Interviewer: How does a nanobody grip a site where acidic side chains, an arginine and exposed backbone sit beside a hydrophobic patch? That is the problem posed by this DUF2249 domain-containing protein from Halobacteria.

The target sequence is: MEPSMLDRTDAPTDRPTDHLDVRSLGPPEPLQRTLERLAELPDETVLLQRNDRVPRFLFPKLDDRGYAYETLERDDDVVTAIWKP

The starting nanobody is: EVQLVESGGGLVQPGGSLRLSCAASGFDFRNFPMSWVRQAPGKGLEWVATITSRGRRTDYVDSVKGRFTISRDNAKKSLYLQMNSLRAEDTAVYYCARGDASEGDFRYRGQGTLVTVSS

Computed backbone of the complex, before any changes:
């Protein structure tokens, strides 16, 4: 949500952002909801996925679909920025 | 398991240079920012520098700006710190850390490599 968070990643900072919080979801819902959301978003939009853990099974799916991404680990959550390069 | 192994420390004169390396394994290195942190004798951990996952952005603590350069090679899963114009106050154990340690999270770091700057 905050612009300063994106400044700490390789994500573009001049694009719209969308947020998806999957911390209350159990597998396989975090992965499924993230991919569904990405399919719905305009290519210009950066998705910020908030999770309680590093979403390591998501990364190969993002690679297959041509997304760039970067994961920030914070005290209370793990945020992965996902965007089309 | 996450493993970070630092190397390249040593004894150097003021004004000298050293290049630190960090070999990473056990995680998807290219997906995370990486940091260097240091601990001077008798002091707490101090964030030194951070580089984003693909290296497009870097940030440094003010005291090292213009002297230190952070870089990474994602193909080799390696992080580097080029230290030039070294000063006595740069004496510390230097640690490689996964993540953006400027926010204070030093959880995933290696064993450290000692840099001593002394005449």
């Amino acid at each position: 949500m905050e612009p300063s968070m994106l400044d700490r990643t390789d994500a573009p900072t001049d694009r719209p952002t969308d947020h998806l919080d999957v911390r209350s979801l159990g597998p396989p819902e975090p992965l499924q909801r993230t991919l569904e959301r990405l399919a719905e978003l305009p290519d210009e939009t950066v998705l910020l996925q908030r999770n309680d853990r590093v979403p390591r099974f998501l990364f190969p799916k993002l690679d297959d679909r041509g997304y760039a991404y970067e994961t920030l680990e914070r005290d209370d959550d793990v945020v992965t920025a996902i965007w089309k390069p | 398991e996450v493993q970070l192994v630092e190397s390249g420390g040593g004894l150097v004169q003021p004004g000298g240079s050293l290049r630190l390396s960090c070999a990473a394994s056990g995680f998807d290195f290219r997906n995370f920012p990486m940091s260097w942190v240091r601990q001077a004798p008798g002091k707490g951990l101090e964030w030194v520098a951070t580089i984003t996952s693909r290296g497009r952005r870097t940030d440094y603590v003010d005291s090292v700006k213009g002297r230190f350069t952070i870089s990474r090679d994602n193909a080799k899963k390696s992080l580097y710190l080029q230290m030039n114009s070294l000063r006595a106050e740069d004496t510390a154990v230097y640690y490689c850390a996964r993540g953006d340690a400027s926010e204070g999270d030093f959880r995933y770091r290696g064993q450290g490599t000692l840099v001593t700057v002394s005449s």

Designer: Every structure and verdict on binding here comes from computation, not experiment. Numbering runs sequentially along each chain, without an antibody scheme. The binder's CDR1 lies against target Phe59 and the strand from Tyr69 to Glu73. CDR2 meets the target loop around Asp10, and CDR3 reaches target Arg8 and Glu73. Each mutant is compared with the baseline, the best design so far.

Interviewer: What happens with D100P and R107K together?

Designer: In CDR3, binder Asp100 forms a salt bridge with target Arg8, while binder Arg107 grazes target Arg74. The mutant scores below the baseline. The proline rests against target Leu72 and the lysine finds no lasting partner. Binder Asp59 and Ser102 also let go of target Arg8, which may explain the decline, though neither mutation can be blamed alone.

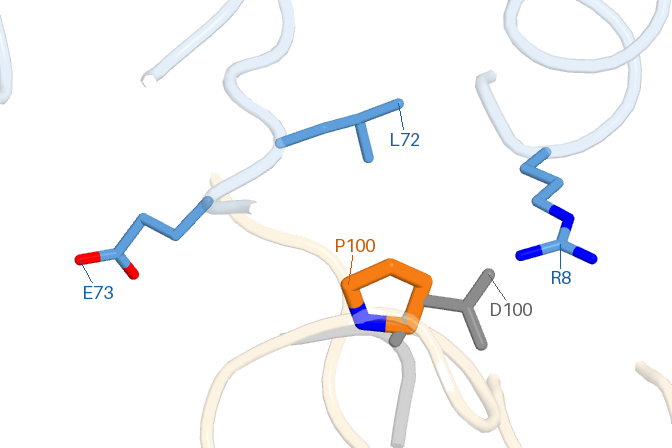
D100P is shown with the old side chain in gray, the new one in orange, and target Arg8, Leu72 and Glu73 in blue. Each close-up shows one of several predicted models, with close polar atoms joined by dashes; the text follows the consensus of the predictions, so the two can differ.

Interviewer: And F32T, in CDR1?

Designer: Binder Phe32 lies against target Val54, Thr71 and Glu73. Threonine is expected to hurt. It only brushes Thr71, and some binder contacts with target Phe59 and Arg8 disappear. It is probably too short to cover the surface the ring does.

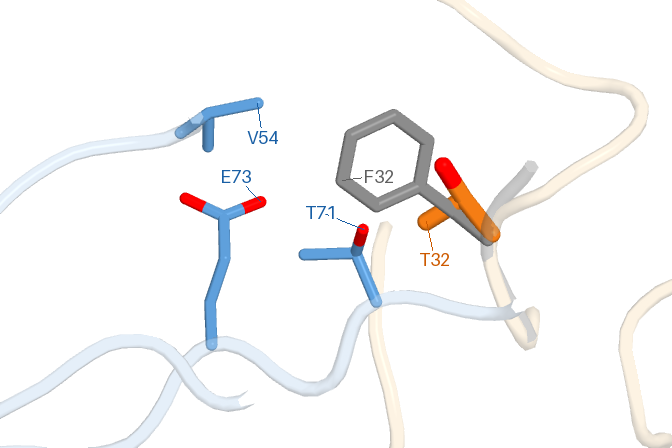
F32T appears beside target Val54, Thr71 and Glu73.

Interviewer: What does S102R do?

Designer: Binder Ser102, in CDR3, hydrogen-bonds to target Arg8. This mutant scores about level with the baseline and is not kept. The new arginine presses against Arg8, bringing like charges together, while binder Glu103 takes over a salt bridge to it from binder Asp59. The gains and costs may cancel.

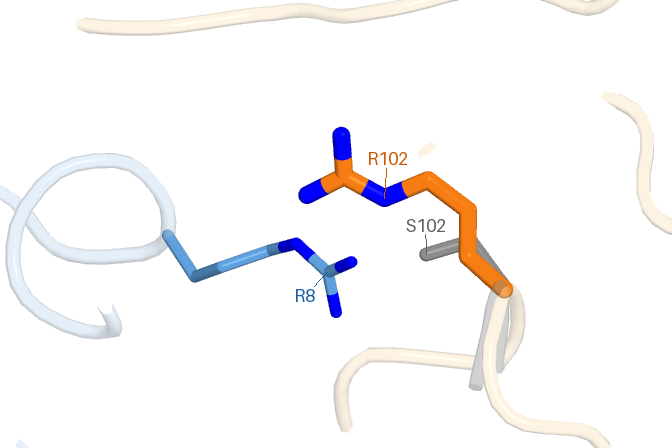
S102R is drawn with target Arg8.

Interviewer: How about S53Y, in CDR2?

Designer: Binder Ser53 hydrogen-bonds to target Asp10 and Glu70 and nestles against the latter. Tyrosine is predicted to be very harmful. No reliable bound arrangement emerges, which suggests that the ring cannot fit between the target's loop and strand.

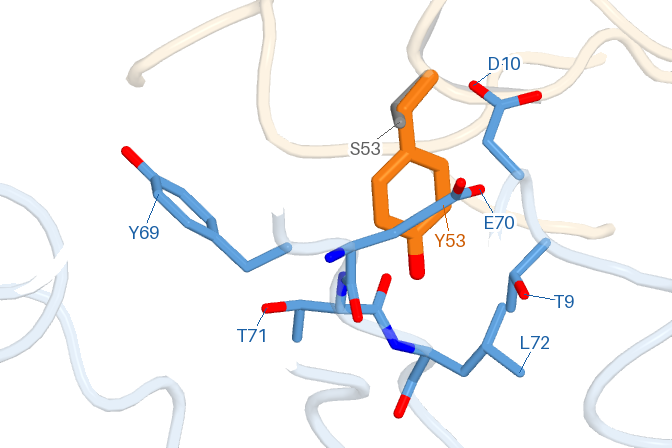
S53Y is laid onto the earlier design's pose, near target Asp10, Tyr69 and Glu70.

Interviewer: And G55V, in the same loop?

Designer: Binder Gly55 makes only glancing contact with target Asp10. The mutant scores far below the baseline and cannot be placed on the target with confidence. So slight a contact does not explain that. The loop may need a backbone shape that glycine allows and branched valine resists.

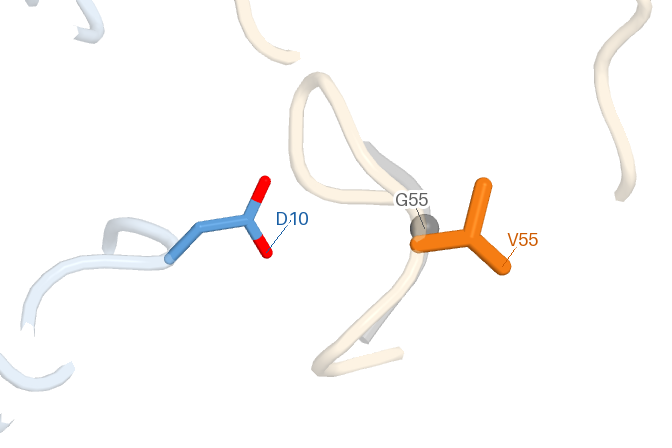
G55V is shown next to target Asp10.

Interviewer: What about its neighbour, with R54F?

Designer: Binder Arg54 leans on target Asp10 and hydrogen-bonds to it through the backbone. Phenylalanine is predicted to be harmful. The backbone bond survives, but the packing goes. A bulky, nonpolar ring is plausibly a poor neighbour for that carboxylate.

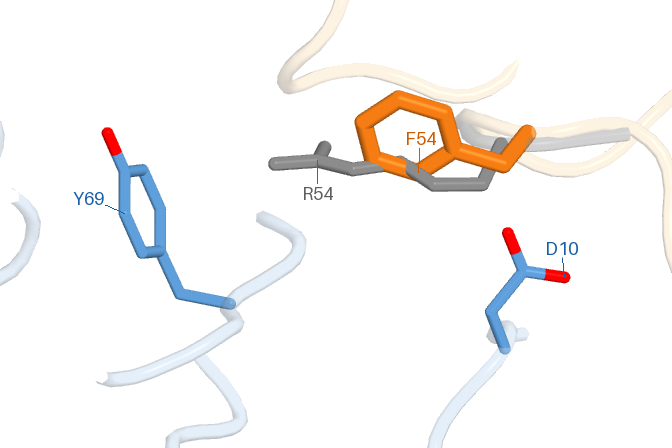
R54F appears with target Asp10 and Tyr69.

Interviewer: How does P33Y fare?

Designer: Binder Pro33, in CDR1, sits against target Glu70 and Leu72. The mutation is expected to hurt badly, and it leaves no trustworthy model of the complex. Tyrosine may crowd the strand, and the loop may also miss proline's rigidity.

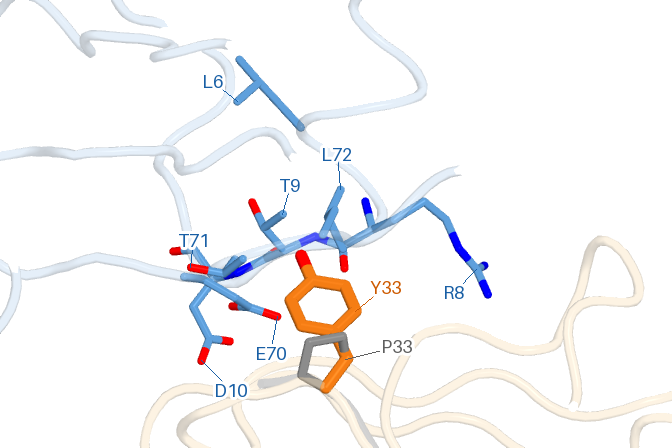
P33Y is overlaid on the earlier design's pose, with target residues including Asp10, Glu70 and Leu72.

Interviewer: Suppose N31I is paired with D100E.

Designer: Binder Asn31 touches target Phe59 and Tyr69 and shares a backbone hydrogen bond with target Thr71. Binder Asp100 pairs with target Arg8. Together the mutations score below the baseline. Isoleucine preserves those CDR1 contacts, and glutamate keeps the salt bridge while adding packing. Binder Asp59 loses its own bridge to Arg8, but that also happens with S102R, so the contacts offer no clear explanation.

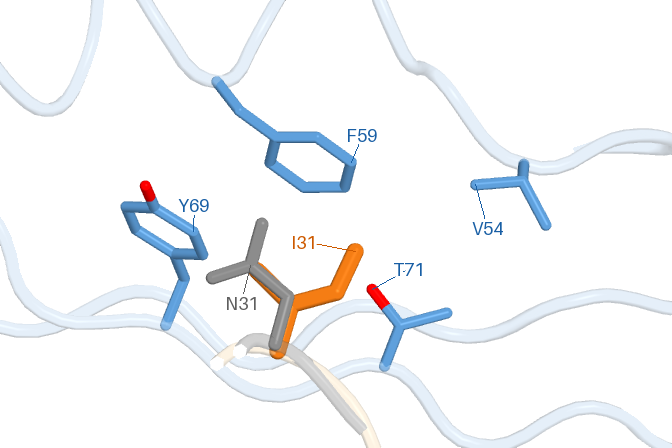
N31I is drawn among target Val54, Phe59, Tyr69 and Thr71.

Interviewer: And T52I with R98F?

Designer: Binder Thr52, in CDR2, rests on target Thr9 and hydrogen-bonds to target Asp10. Binder Arg98, in CDR3, forms a salt bridge with target Glu73. The pair is predicted to be very harmful, with no dependable placement of the nanobody. Each mutation takes a polar partner away from a carboxylate, a likely cost, but their effects cannot be separated.

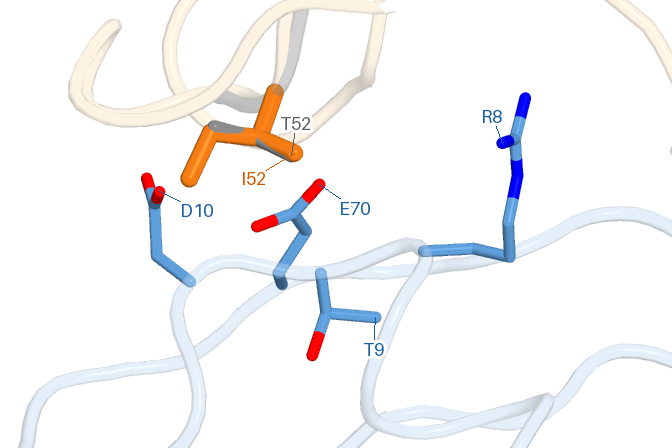
T52I is laid onto the earlier design's pose, beside target Arg8, Thr9, Asp10 and Glu70.

Interviewer: What does R54G do?

Designer: It removes the binder arginine side chain lying against target Asp10. The mutant scores above the baseline and replaces it. Glycine keeps the backbone bond to Asp10, although binder Ser53 loses its bond to that residue. No new contact explains the gain; perhaps glycine lets the loop turn more easily.

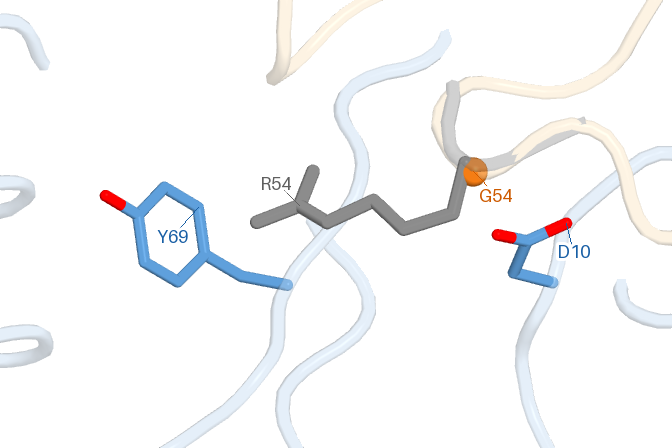
R54G is shown with target Asp10 and Tyr69.

Interviewer: On that baseline, what about T50I with R57L?

Designer: Both are in CDR2. Binder Thr50 just reaches target Arg8, while binder Arg57 hydrogen-bonds to the target backbone at Leu6, Thr9 and Ala11. This combination is expected to hurt severely. Isoleucine has no stable contact, and leucine merely skims target Asp7 and Asp10, though binder Tyr108 gains packing against target Glu73. Leucine's side chain cannot donate hydrogen bonds, which is a plausible cause, but T50I may contribute.

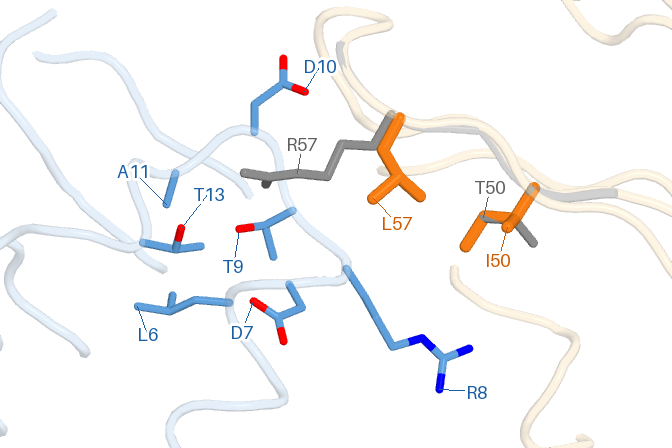
R57L and T50I appear with the target stretch from Leu6 to Ala11, plus Thr13.

Interviewer: And N31A?

Designer: In this baseline, binder Asn31 touches target Tyr69 and pairs its backbone with that of target Thr71. Alanine scores far above it and is carried forward. It keeps the backbone bond and contacts both Phe59 and Tyr69 on the target. Binder Ser53 also gains a bond to the Tyr69 backbone, and binder Glu103 a salt bridge to target Arg8. A small nonpolar group probably seats well against the aromatic patch. Isoleucine may be too large, though its pairing with D100E leaves that open.

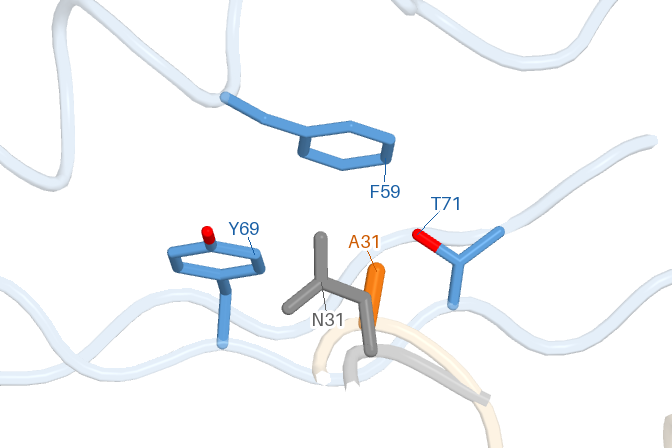
N31A is drawn beside target Phe59, Tyr69 and Thr71.

Interviewer: How does S53D compare?

Designer: Binder Ser53 now hydrogen-bonds to target Glu70 and the backbone of target Tyr69. Aspartate is predicted to be harmful. It retains the packing and backbone bond to Glu70, but loses the other bonds and puts negative charge near both Asp10 and Glu70 of the target. Binder Gly54 also releases Asp10. Taken with S53Y, this suggests a need for a small, uncharged hydrogen-bond donor.

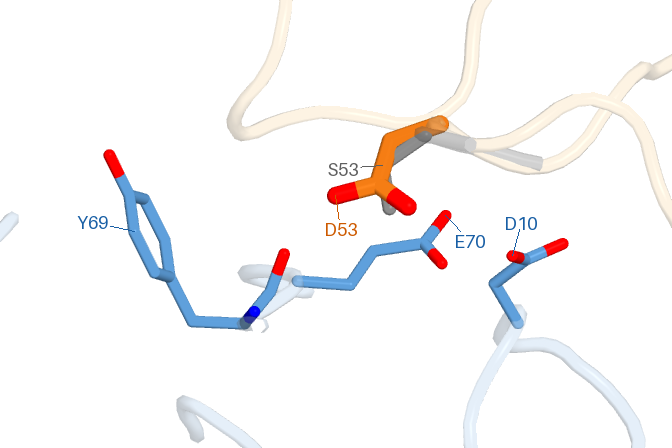
S53D is shown among target Asp10, Tyr69 and Glu70.

Interviewer: What if G54R puts the arginine back?

Designer: Binder Gly54 offers just its backbone bond to target Asp10. The reversal is predicted to be harmless but no improvement, so glycine stays. Arginine keeps that bond and now reaches target Ala68 and the Tyr69 backbone, while binder Asp59 loses its salt bridge. The new contacts may offset whatever glycine offers, so the preference here seems to depend on the surrounding sequence.

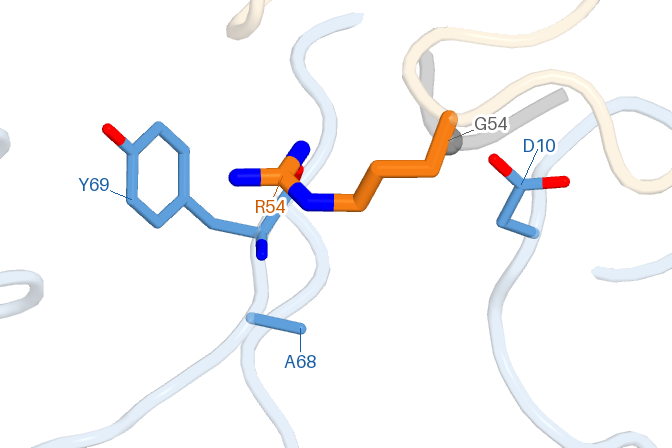
G54R appears with target Asp10, Ala68 and Tyr69.

Interviewer: And D100A by itself?

Designer: Binder Asp100 still forms its salt bridge with target Arg8. The mutant scores about the same as the baseline and is not adopted. Alanine makes no persistent contact, and binder Glu103 also parts from Arg8. These bridges apparently add little, perhaps because water competes for the charges.

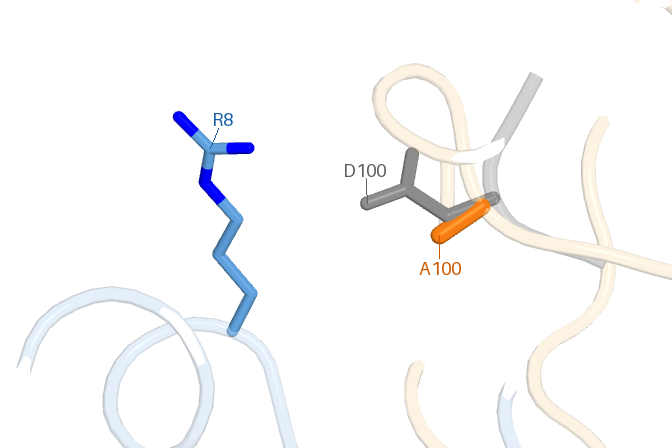
D100A is drawn next to target Arg8.

Interviewer: What comes of F32Y?

Designer: Binder Phe32 covers target Val54, Thr71 and Glu73. Adding a hydroxyl is expected to hurt. Tyrosine holds on to Thr71 alone, and binder Asp59 loses its bridge to target Arg8. The hydroxyl may force the ring to shift. With threonine also scoring lower, the site seems to suit phenylalanine's size and nonpolar tip.

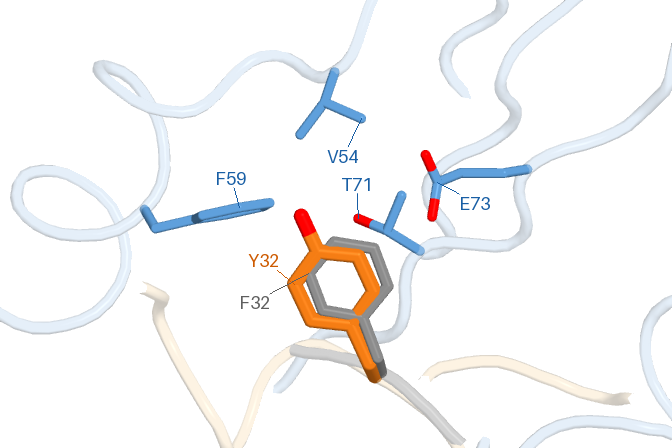
F32Y is shown with target Val54, Phe59, Thr71 and Glu73.

Interviewer: How about D28T with R57K?

Designer: Binder Asp28, in CDR1, lies against target Phe59. Binder Arg57 at this point touches target Asp7 and hydrogen-bonds to the backbone of target Thr9. The pair is predicted to be helpful and joins the baseline. Threonine stays against Phe59, while lysine bonds to the backbones of Asp7 and Thr9 and rests on the latter. A neutral residue may suit the aromatic ring better, and lysine still donates hydrogen bonds where leucine cannot. Either mutation, or both, could account for the gain.

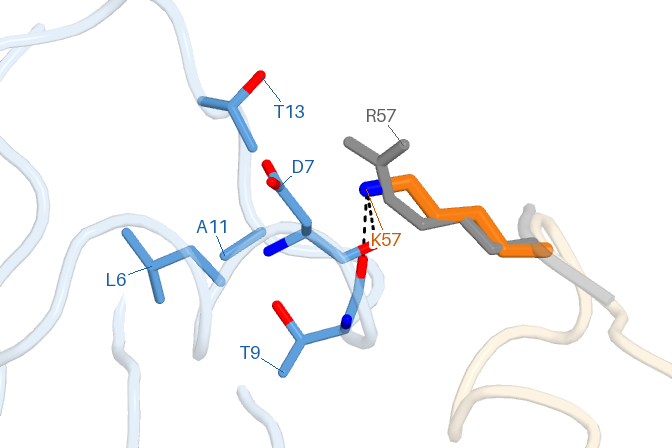
R57K appears with target Leu6, Asp7, Thr9, Ala11 and Thr13.

Interviewer: Where does that leave the design?

Designer: That mutant is the best overall, carrying D28T, N31A, R54G and R57K. It scores far above the starting nanobody, and its interface is predicted with confidence.

Its sequence is: EVQLVESGGGLVQPGGSLRLSCAASGFTFRAFPMSWVRQAPGKGLEWVATITSGGRKTDYVDSVKGRFTISRDNAKKSLYLQMNSLRAEDTAVYYCARGDASEGDFRYRGQGTLVTVSS

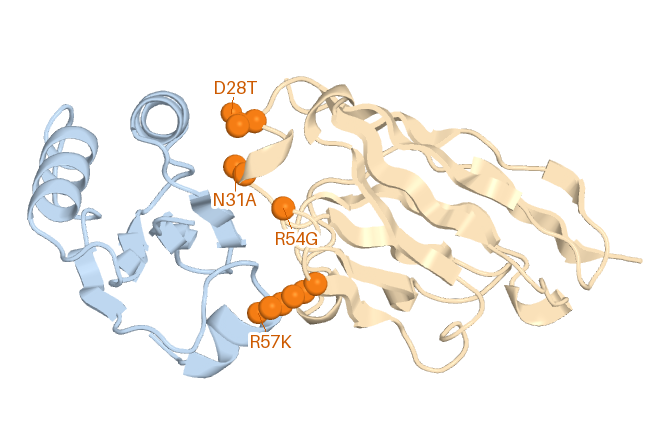
The whole final complex shows the target in pale blue and the binder in pale orange, with side chains that differ from the start as orange spheres.

Interviewer: So what does this target want from a binder?

Designer: In CDR1, the predictions favor a close, largely nonpolar fit. Binder Ala31 meets the aromatic patch while bonding to the strand's backbone, with Phe32 and Pro33 packed alongside and Thr28 nearby. In CDR2, they favor small hydroxyl side chains, Thr52 and Ser53, facing target Asp10 and Glu70. They also favor glycine at binder position 55, glycine or, in some settings, arginine at 54, and a long, positive donor at 57 for the target's backbone carbonyls.

Binder Arg30 and Arg98 pair with target Asp63 and Glu73, although no mutant isolates their worth, and the charge at binder position 100 looks dispensable. The predictions argue against aromatic bulk at binder positions 33, 53 and 54, valine at 55, an acid at 53, and threonine or tyrosine at 32. Less certainly, since the evidence comes from paired mutations, they disfavor hydrophobic side chains where the target's carboxylates and backbone need hydrogen-bond donors.